Nanobody design against a Lachnospiraceae ASCH domain-containing protein

The target is an ASCH domain-containing protein from Lachnospiraceae: MLSERYTVSLFGIDSKYYTNEYVAYLWEQSANSEYENSGIFVTALIDINRLVCGEIRGCVLGETAHVITSTRNPAEVQSEEEYYTAFINVVSEVRQRIGNPNMTLIIERVEFYFFTQP

The starting binder is a nanobody, numbered sequentially along its chain: QLQLVETGGGLVKPGGSLRLSCVVSGFNIKTFRMAWVRQAPGKELEWVSDIFQALGLTYYADSVKGRFTISTDNAKNTLYLQMSSLKPEDTAVYYCARVHPLSSDEYDYWGQGTQVTVSS

Here is the predicted structure of the unmutated complex.
Amino acid sequence: MLSERYTVSLFGIDSKYYTNEYVAYLWEQSANSEYENSGIFVTALIDINRLVCGEIRGCVLGETAHVITSTRNPAEVQSEEEYYTAFINVVSEVRQRIGNPNMTLIIERVEFYFFTQP
Amino acid sequence: QLQLVETGGGLVKPGGSLRLSCVVSGFNIKTFRMAWVRQAPGKELEWVSDIFQALGLTYYADSVKGRFTISTDNAKNTLYLQMSSLKPEDTAVYYCARVHPLSSDEYDYWGQGTQVTVSS
Repeated sequence: MLSERYTVSLFGIDSKYYTNEYVAYLWEQSANSEYENSGIFVTALIDINRLVCGEIRGCVLGETAHVITSTRNPAEVQSEEEYYTAFINVVSEVRQRIGNPNMTLIIERVEFYFFTQP
Repeated sequence: QLQLVETGGGLVKPGGSLRLSCVVSGFNIKTFRMAWVRQAPGKELEWVSDIFQALGLTYYADSVKGRFTISTDNAKNTLYLQMSSLKPEDTAVYYCARVHPLSSDEYDYWGQGTQVTVSS
């Protein structure tokens, strides 16, 4: 099924304080609030990555990237626009709580398949 | 129903100011990139400015930078364009538009436009 994948990178955040677990907690709080408002739960896979962007070229983004990936399950949420809106609400709230770090957002069209256990 | 309605256009002398408003219904402007686009007589559409309020982003065309300010009032679901130091070349129909959420070079909803005329 056709869907979209959202990838956010938040740069230069103190990963000793903003651990994977703490960012997951912040995300879940915001996603729960969004779910209560819209009926859409914005899922996330959360990874903390080492950033190499080149101090030699004057990069000032820091040494880490918190990468958050969310994909609309089209069997659960049929509206692209509604999921997009829910995602923007969640990511903007979480980003604000983390101090509005530099951020990239990538949105990709994907083929989505979910294989459940028999 | 989605609806975008521009107001605030008019006749103004060079150096003057106007504020355009775009009242939006049917979606929350905070979560979308919203744009002002203008069309001078006999010319193609020209992007003027856009704002993505939820992410704190604003952008301006070089021709208006420093003279125009885009903003929103999220409680009224209204987009604004404050225009100052107006020039005859700013004469155009000004449109409020929503940038397509998944294709940033497309606009999926438009207002009807408001005429701005800058003339001695």

All structures here are predicted, and every binding outcome is computed from them rather than measured.

1. Q: Binder Leu102, in the CDR3 loop, rests against target Glu4, Glu80, Ile107 and Arg109. Does L102F send predicted binding up, down, or leave it flat? A: Up, and this variant becomes the current lead. Phe102 gives up Arg109 but reaches target Tyr84, so a broad aromatic ring probably fills the site better.

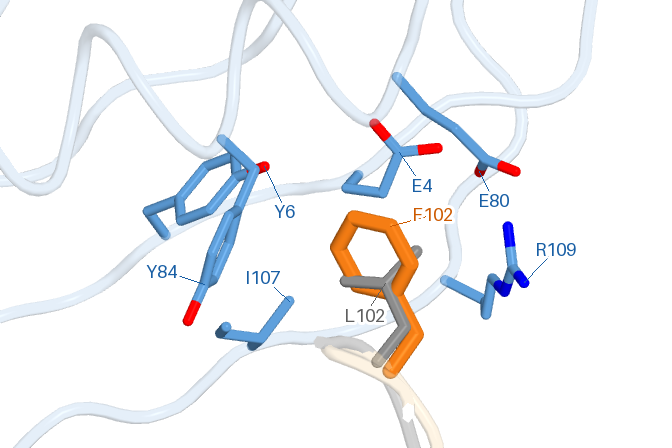
L102F near target Glu4, Glu80, Tyr84 and Ile107, with the old side chain gray, the new one orange and target residues blue. Dashes in these pictures mark polar contacts in a single prediction; a bond that most other predictions lack is treated as absent in the text.

2. Q: Binder Pro101 in CDR3 lies against target Tyr84. Before P101V goes on an order sheet, is it expected to hurt binding? A: Yes, predicted binding suffers. Val101 still touches Tyr84, but binder Phe102 trades that residue for target Arg109. Proline's rigid backbone may help shape the loop.

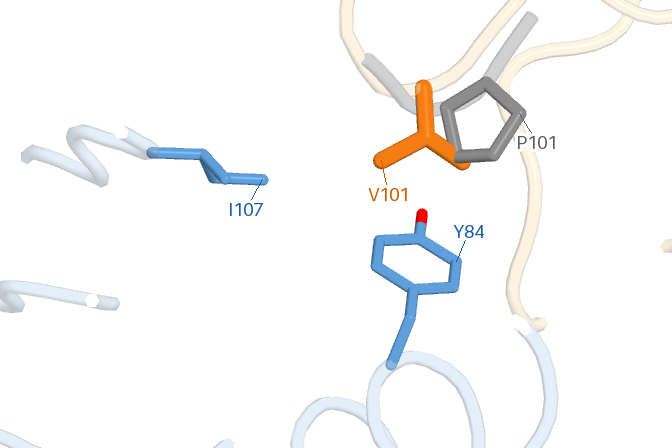
P101V with target Tyr84 and Ile107.

3. Q: Binder Phe52 in CDR2 touches target Ile88. How does F52W stack up against the current lead? A: Ahead in predicted binding, so it is carried forward. Trp52 keeps Ile88 and adds target Tyr84 and Leu105, probably covering more nonpolar surface with its larger ring system. Elsewhere, binder Phe102 gains target Tyr6, and binder Thr31 loses target Thr85.

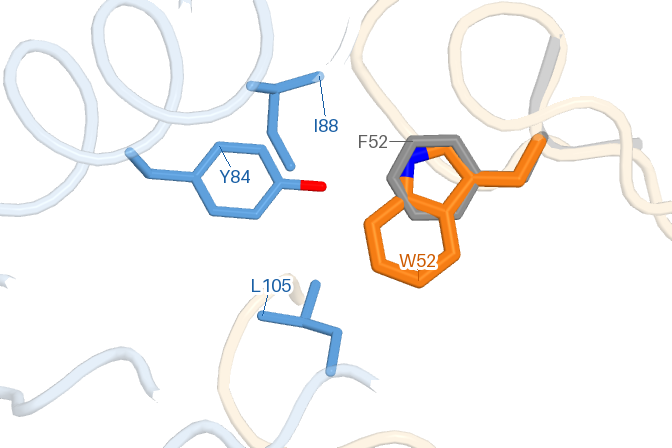
F52W with target Tyr84, Ile88 and Leu105.

4. Q: Binder Thr31 in CDR1 touches target Ile88 and makes a backbone hydrogen bond to target Tyr84. Does T31F disrupt association? A: No, modelled association is about the same, and threonine stays. Phe31 keeps both interactions and adds target Thr85 and Asn89. The contacts do not explain why this brings no gain.

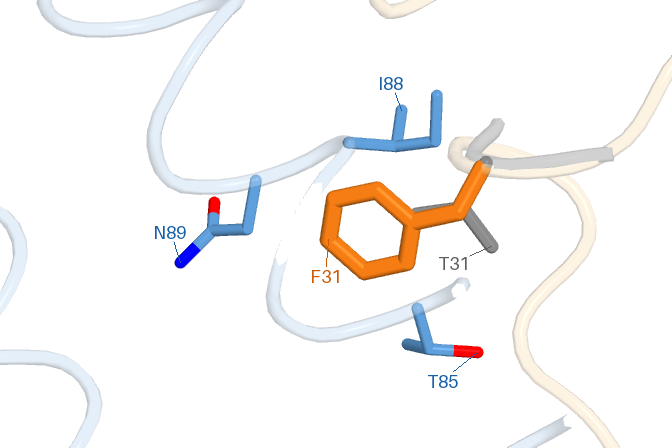
T31F with target Thr85, Ile88 and Asn89.

5. Q: With Trp52 in place, binder Pro101 still meets target Tyr84. Would skipping P101V now mean missing a better binder? A: No, predicted binding declines again. Valine keeps the contact, but binder Phe102 loses target Tyr6 and Tyr84, again suggesting that proline supports the loop's shape.

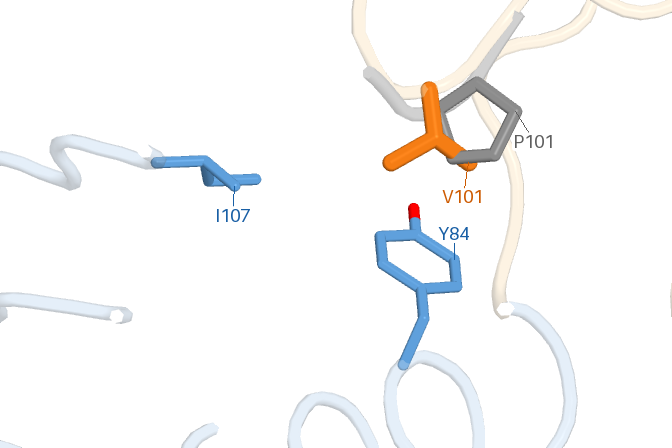
P101V beside target Tyr84 and Ile107.

6. Q: Binder Leu55 in CDR2 sits against target Ser92 and Met103, with a backbone hydrogen bond to target Arg95. Is predicted binding up, down or flat with L55Q? A: Far down. The variant cannot be placed reliably on the target, so its contacts are unknown. Polar glutamine may be a poor substitute for leucine beside the nonpolar methionine.

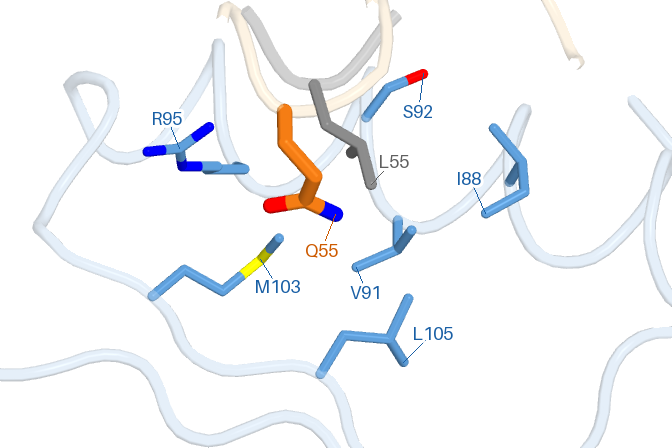
L55Q laid onto the earlier design's pose, with target Ser92, Arg95 and Met103.

7. Q: Binder Gly56 in CDR2 has no consistent contact with the target. Would ordering G56L be expected to cost binding? A: No, it is predicted to help, and the replacement joins the current lead. Leu56 reaches Asn100 in a target loop, probably extending the interface where glycine has no side chain to offer.

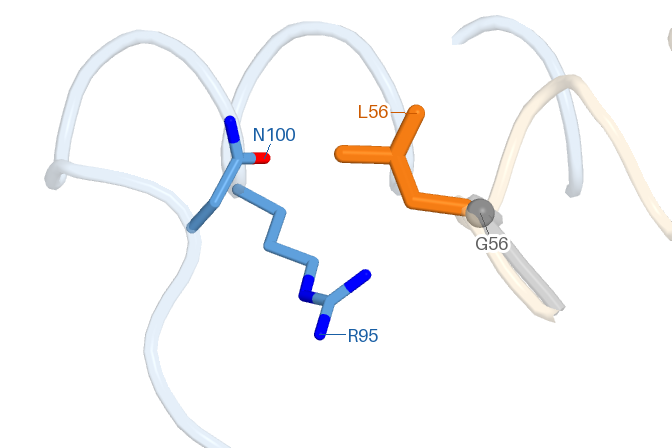
G56L with target Arg95 and Asn100.

8. Q: Binder Phe32 in CDR1 leans on Glu81 and Tyr84 in a target helix. How does F32Y compare with the current lead? A: Roughly level in predicted binding, so phenylalanine stays. Tyr32 still touches Tyr84 and hydrogen bonds to target Glu81 and Thr85. Those bonds may only repay the cost of taking polar groups out of water.

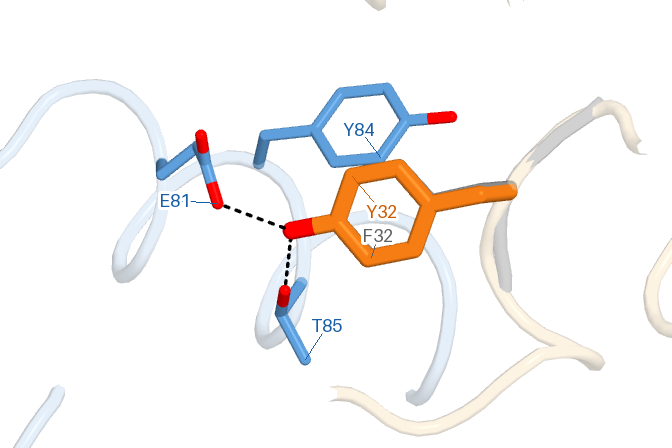
F32Y with target Glu81, Tyr84 and Thr85.

9. Q: In the current lead, binder Phe102 contacts target Glu4, Glu80, Tyr84, Ile107 and Arg109. Does F102Y disrupt association? A: Yes, modelled association weakens. Tyr102 hydrogen bonds to target Tyr6 and the Glu80 backbone, but loses Tyr84 while keeping the other contacts. Accommodating the hydroxyl may draw the ring away from a better packing position.

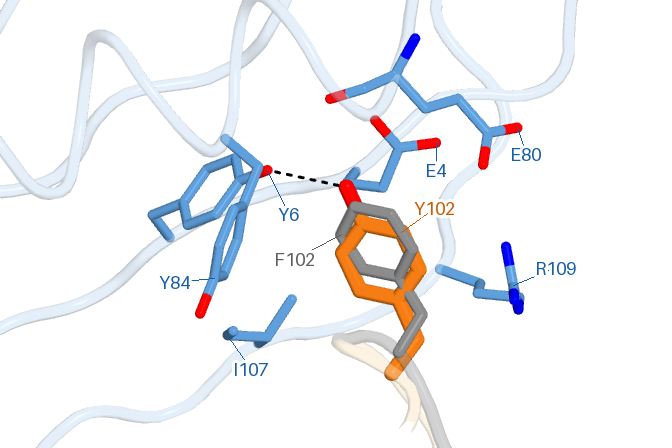
F102Y with target Tyr6, Glu80, Tyr84 and Ile107.

10. Q: F32V replaces the binder ring that meets target Glu81 and Tyr84. Would dropping this variant mean missing a better binder? A: No, predicted binding declines. Val32 only grazes Tyr84, although binder Thr31 regains target Thr85. Valine seems too short to cover the same stretch of helix.

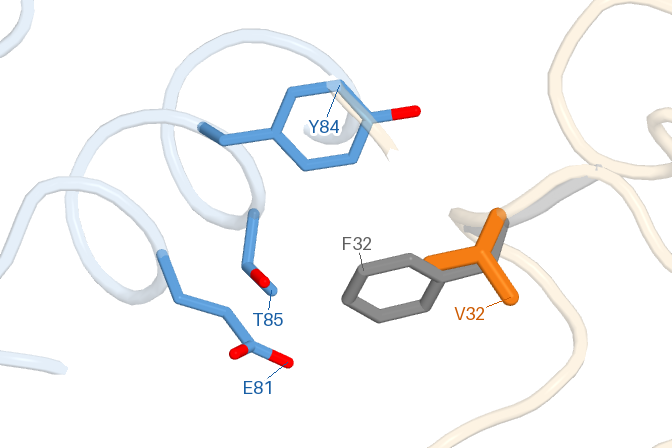
F32V with target Glu81, Tyr84 and Thr85.

11. Q: Binder Arg98 in CDR3 forms a salt bridge with target Glu81. Up, down or flat: where does R98N take predicted binding? A: Sharply down. Asn98 makes no lasting contact with the target. It is shorter than arginine and uncharged, so the lost charge pair is the likely cause.

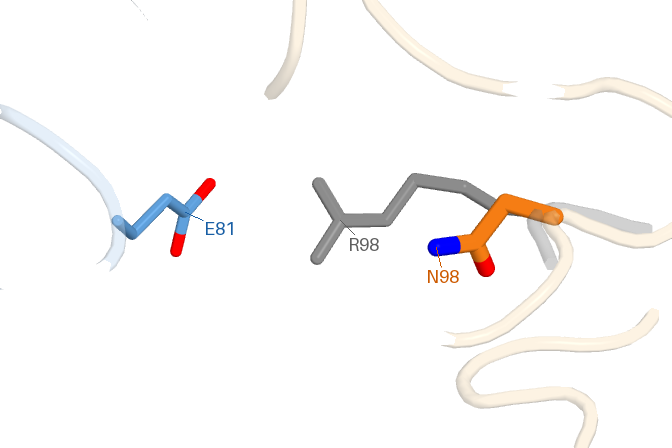
R98N with target Glu81.

12. Q: F32L puts leucine where binder Phe32 touches target Glu81 and Tyr84. Before it is ordered, should we expect it to hurt binding? A: Yes, computed binding suffers. Leu32 holds on to Tyr84 but loses Glu81, suggesting that a nonpolar side chain needs a ring's breadth to span both.

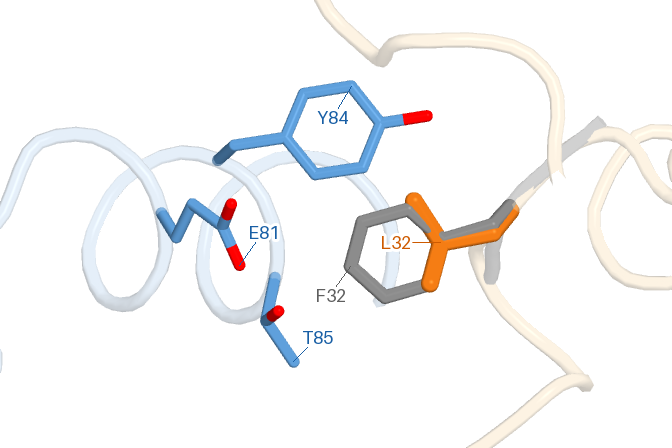
F32L with target Glu81, Tyr84 and Thr85.

13. Q: P101N replaces the binder proline beside target Tyr84. Where does this variant stand against the current lead? A: Behind it in predicted binding. Asn101 still meets Tyr84, and binder Thr31 picks up target Thr85, so the contacts do not explain the decline. As with valine, the loop may miss proline's stiffness.

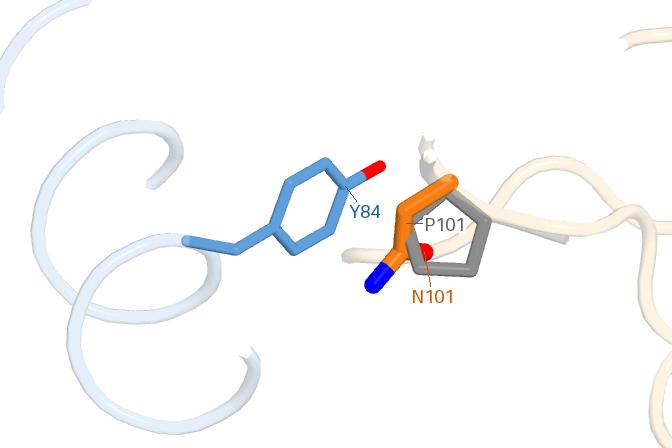
P101N with target Tyr84.

14. Q: F32Q swaps the binder ring against target Glu81 and Tyr84 for glutamine. Is association disrupted? A: Yes, it is predicted to weaken. Gln32 only brushes target Glu81, Tyr84 and Thr85. Binder Thr31 gains Thr85 but loses its backbone hydrogen bond to Tyr84. A flexible polar chain probably seats CDR1 less firmly than a ring.

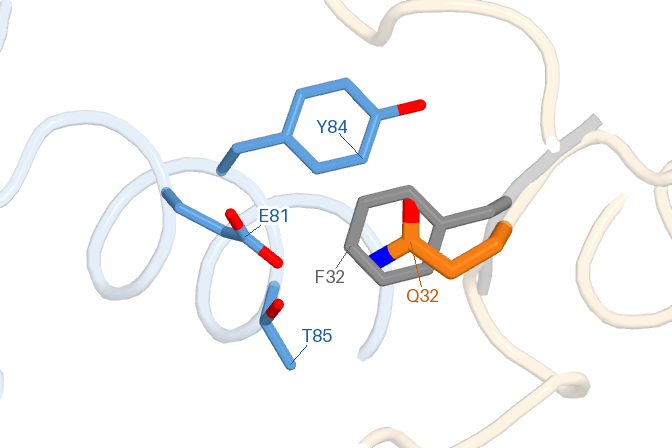
F32Q with target Glu81, Tyr84 and Thr85.

15. Q: R98Y replaces the binder arginine paired with target Glu81. Would leaving it off the panel sacrifice a better binder? A: No, predicted binding falls steeply. Tyr98 finds no stable partner on the target. Large and small neutral residues fare alike here, which points to the importance of the salt bridge.

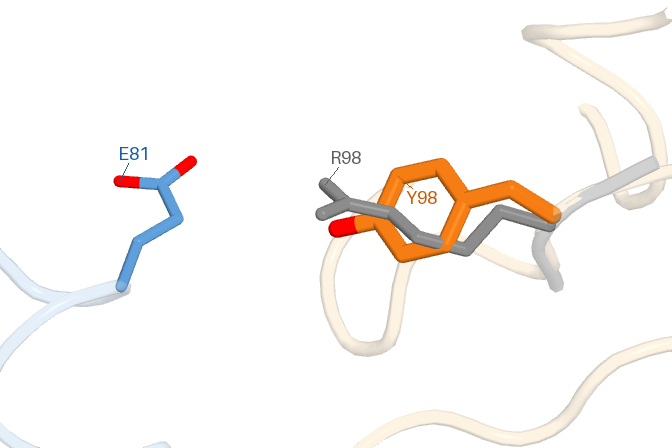
R98Y with target Glu81.

16. Q: Binder Phe102 sits among target Glu4, Glu80, Tyr84, Ile107 and Arg109. Does F102K move predicted binding up, down or not at all? A: Far down. Lys102 touches Glu80 and forms a salt bridge with it, but loses the other packing and brings positive charge near Arg109. Lost packing and repulsion probably outweigh the new bridge.

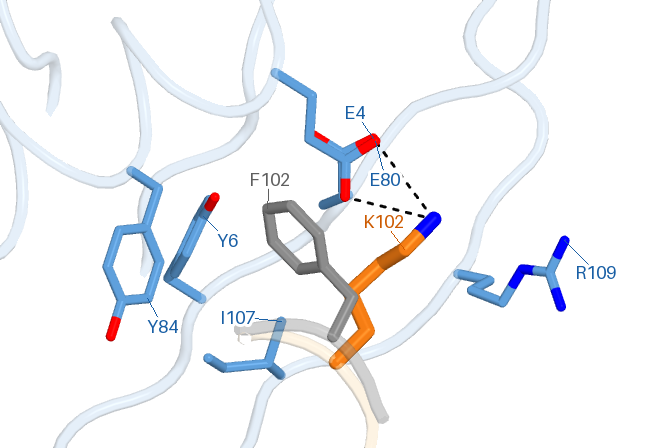
F102K with target Glu80, Tyr84, Ile107 and Arg109.

17. Q: F32N puts asparagine where binder Phe32 covers target Glu81 and Tyr84. Would ordering it mean accepting weaker binding? A: Yes, according to the prediction. Asn32 makes only faint contact with Tyr84, supporting the inference that this position needs an aromatic ring.

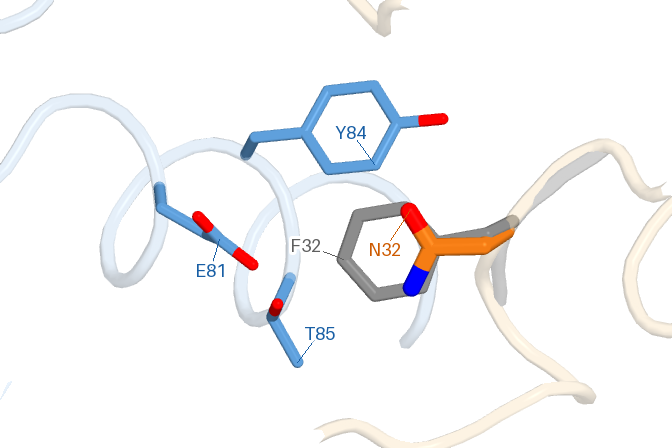
F32N with target Glu81, Tyr84 and Thr85.

18. Q: F102R replaces the binder ring that contacts target Glu4, Glu80, Tyr84, Ile107 and Arg109. How does it stack up against the current lead? A: Behind it in predicted binding, though by less than lysine. Arg102 also forms a salt bridge with Glu80 and sits near the like-charged Arg109. It retains packing against Ile107 as well as Glu80, which may soften the loss.

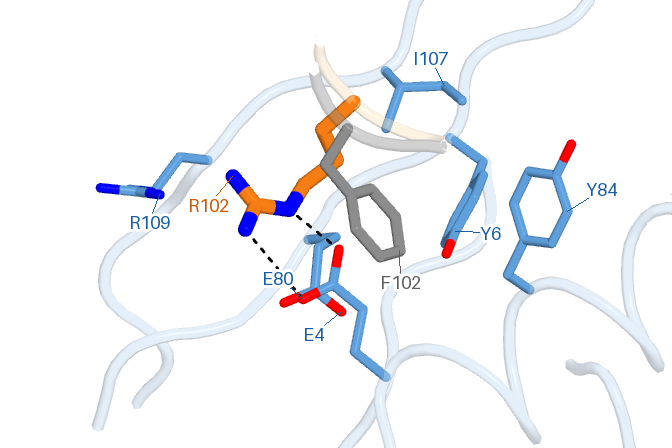
F102R with target Glu80, Tyr84, Ile107 and Arg109.

The best design overall is variant 7, carrying L102F, F52W and G56L: QLQLVETGGGLVKPGGSLRLSCVVSGFNIKTFRMAWVRQAPGKELEWVSDIWQALLLTYYADSVKGRFTISTDNAKNTLYLQMSSLKPEDTAVYYCARVHPFSSDEYDYWGQGTQVTVSS

Its interface is modelled with confidence, and its predicted binding is far better than that of the starting nanobody.

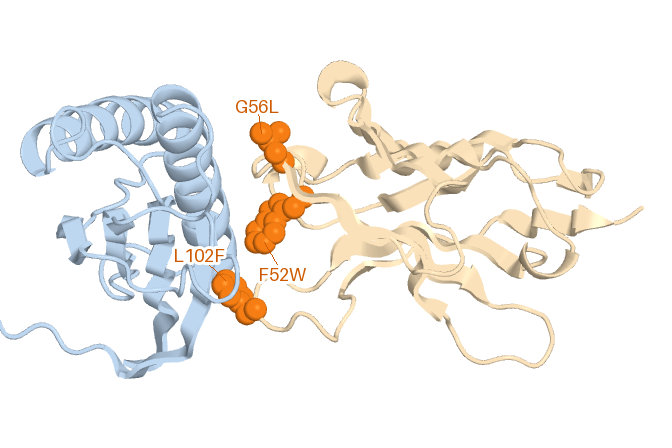
The final complex, with the target pale blue, the binder pale orange and the side chains changed by L102F, F52W and G56L as orange spheres.

The predictions favor a binder that surrounds target Tyr84 with rings. Binder position 32 suits phenylalanine or tyrosine, while Trp52 and Phe102 link the target's helix to strand residues Leu105 and Ile107, respectively. Binder Pro101 also meets Tyr84 and probably steadies CDR3. Position 31 supplies a backbone hydrogen bond with either threonine or phenylalanine. Around this core, the models favor binder Arg98 paired with target Glu81, Leu55 against target Ser92 and Met103, and Leu56 against target Asn100.

The predictions argue against nonaromatic residues at binder position 32, glutamine at 55, neutral residues at 98, giving up proline at 101, and a hydroxyl or positive charge at 102. At positions 32 and 102, added polar interactions bring no predicted gain over a well-packed phenylalanine.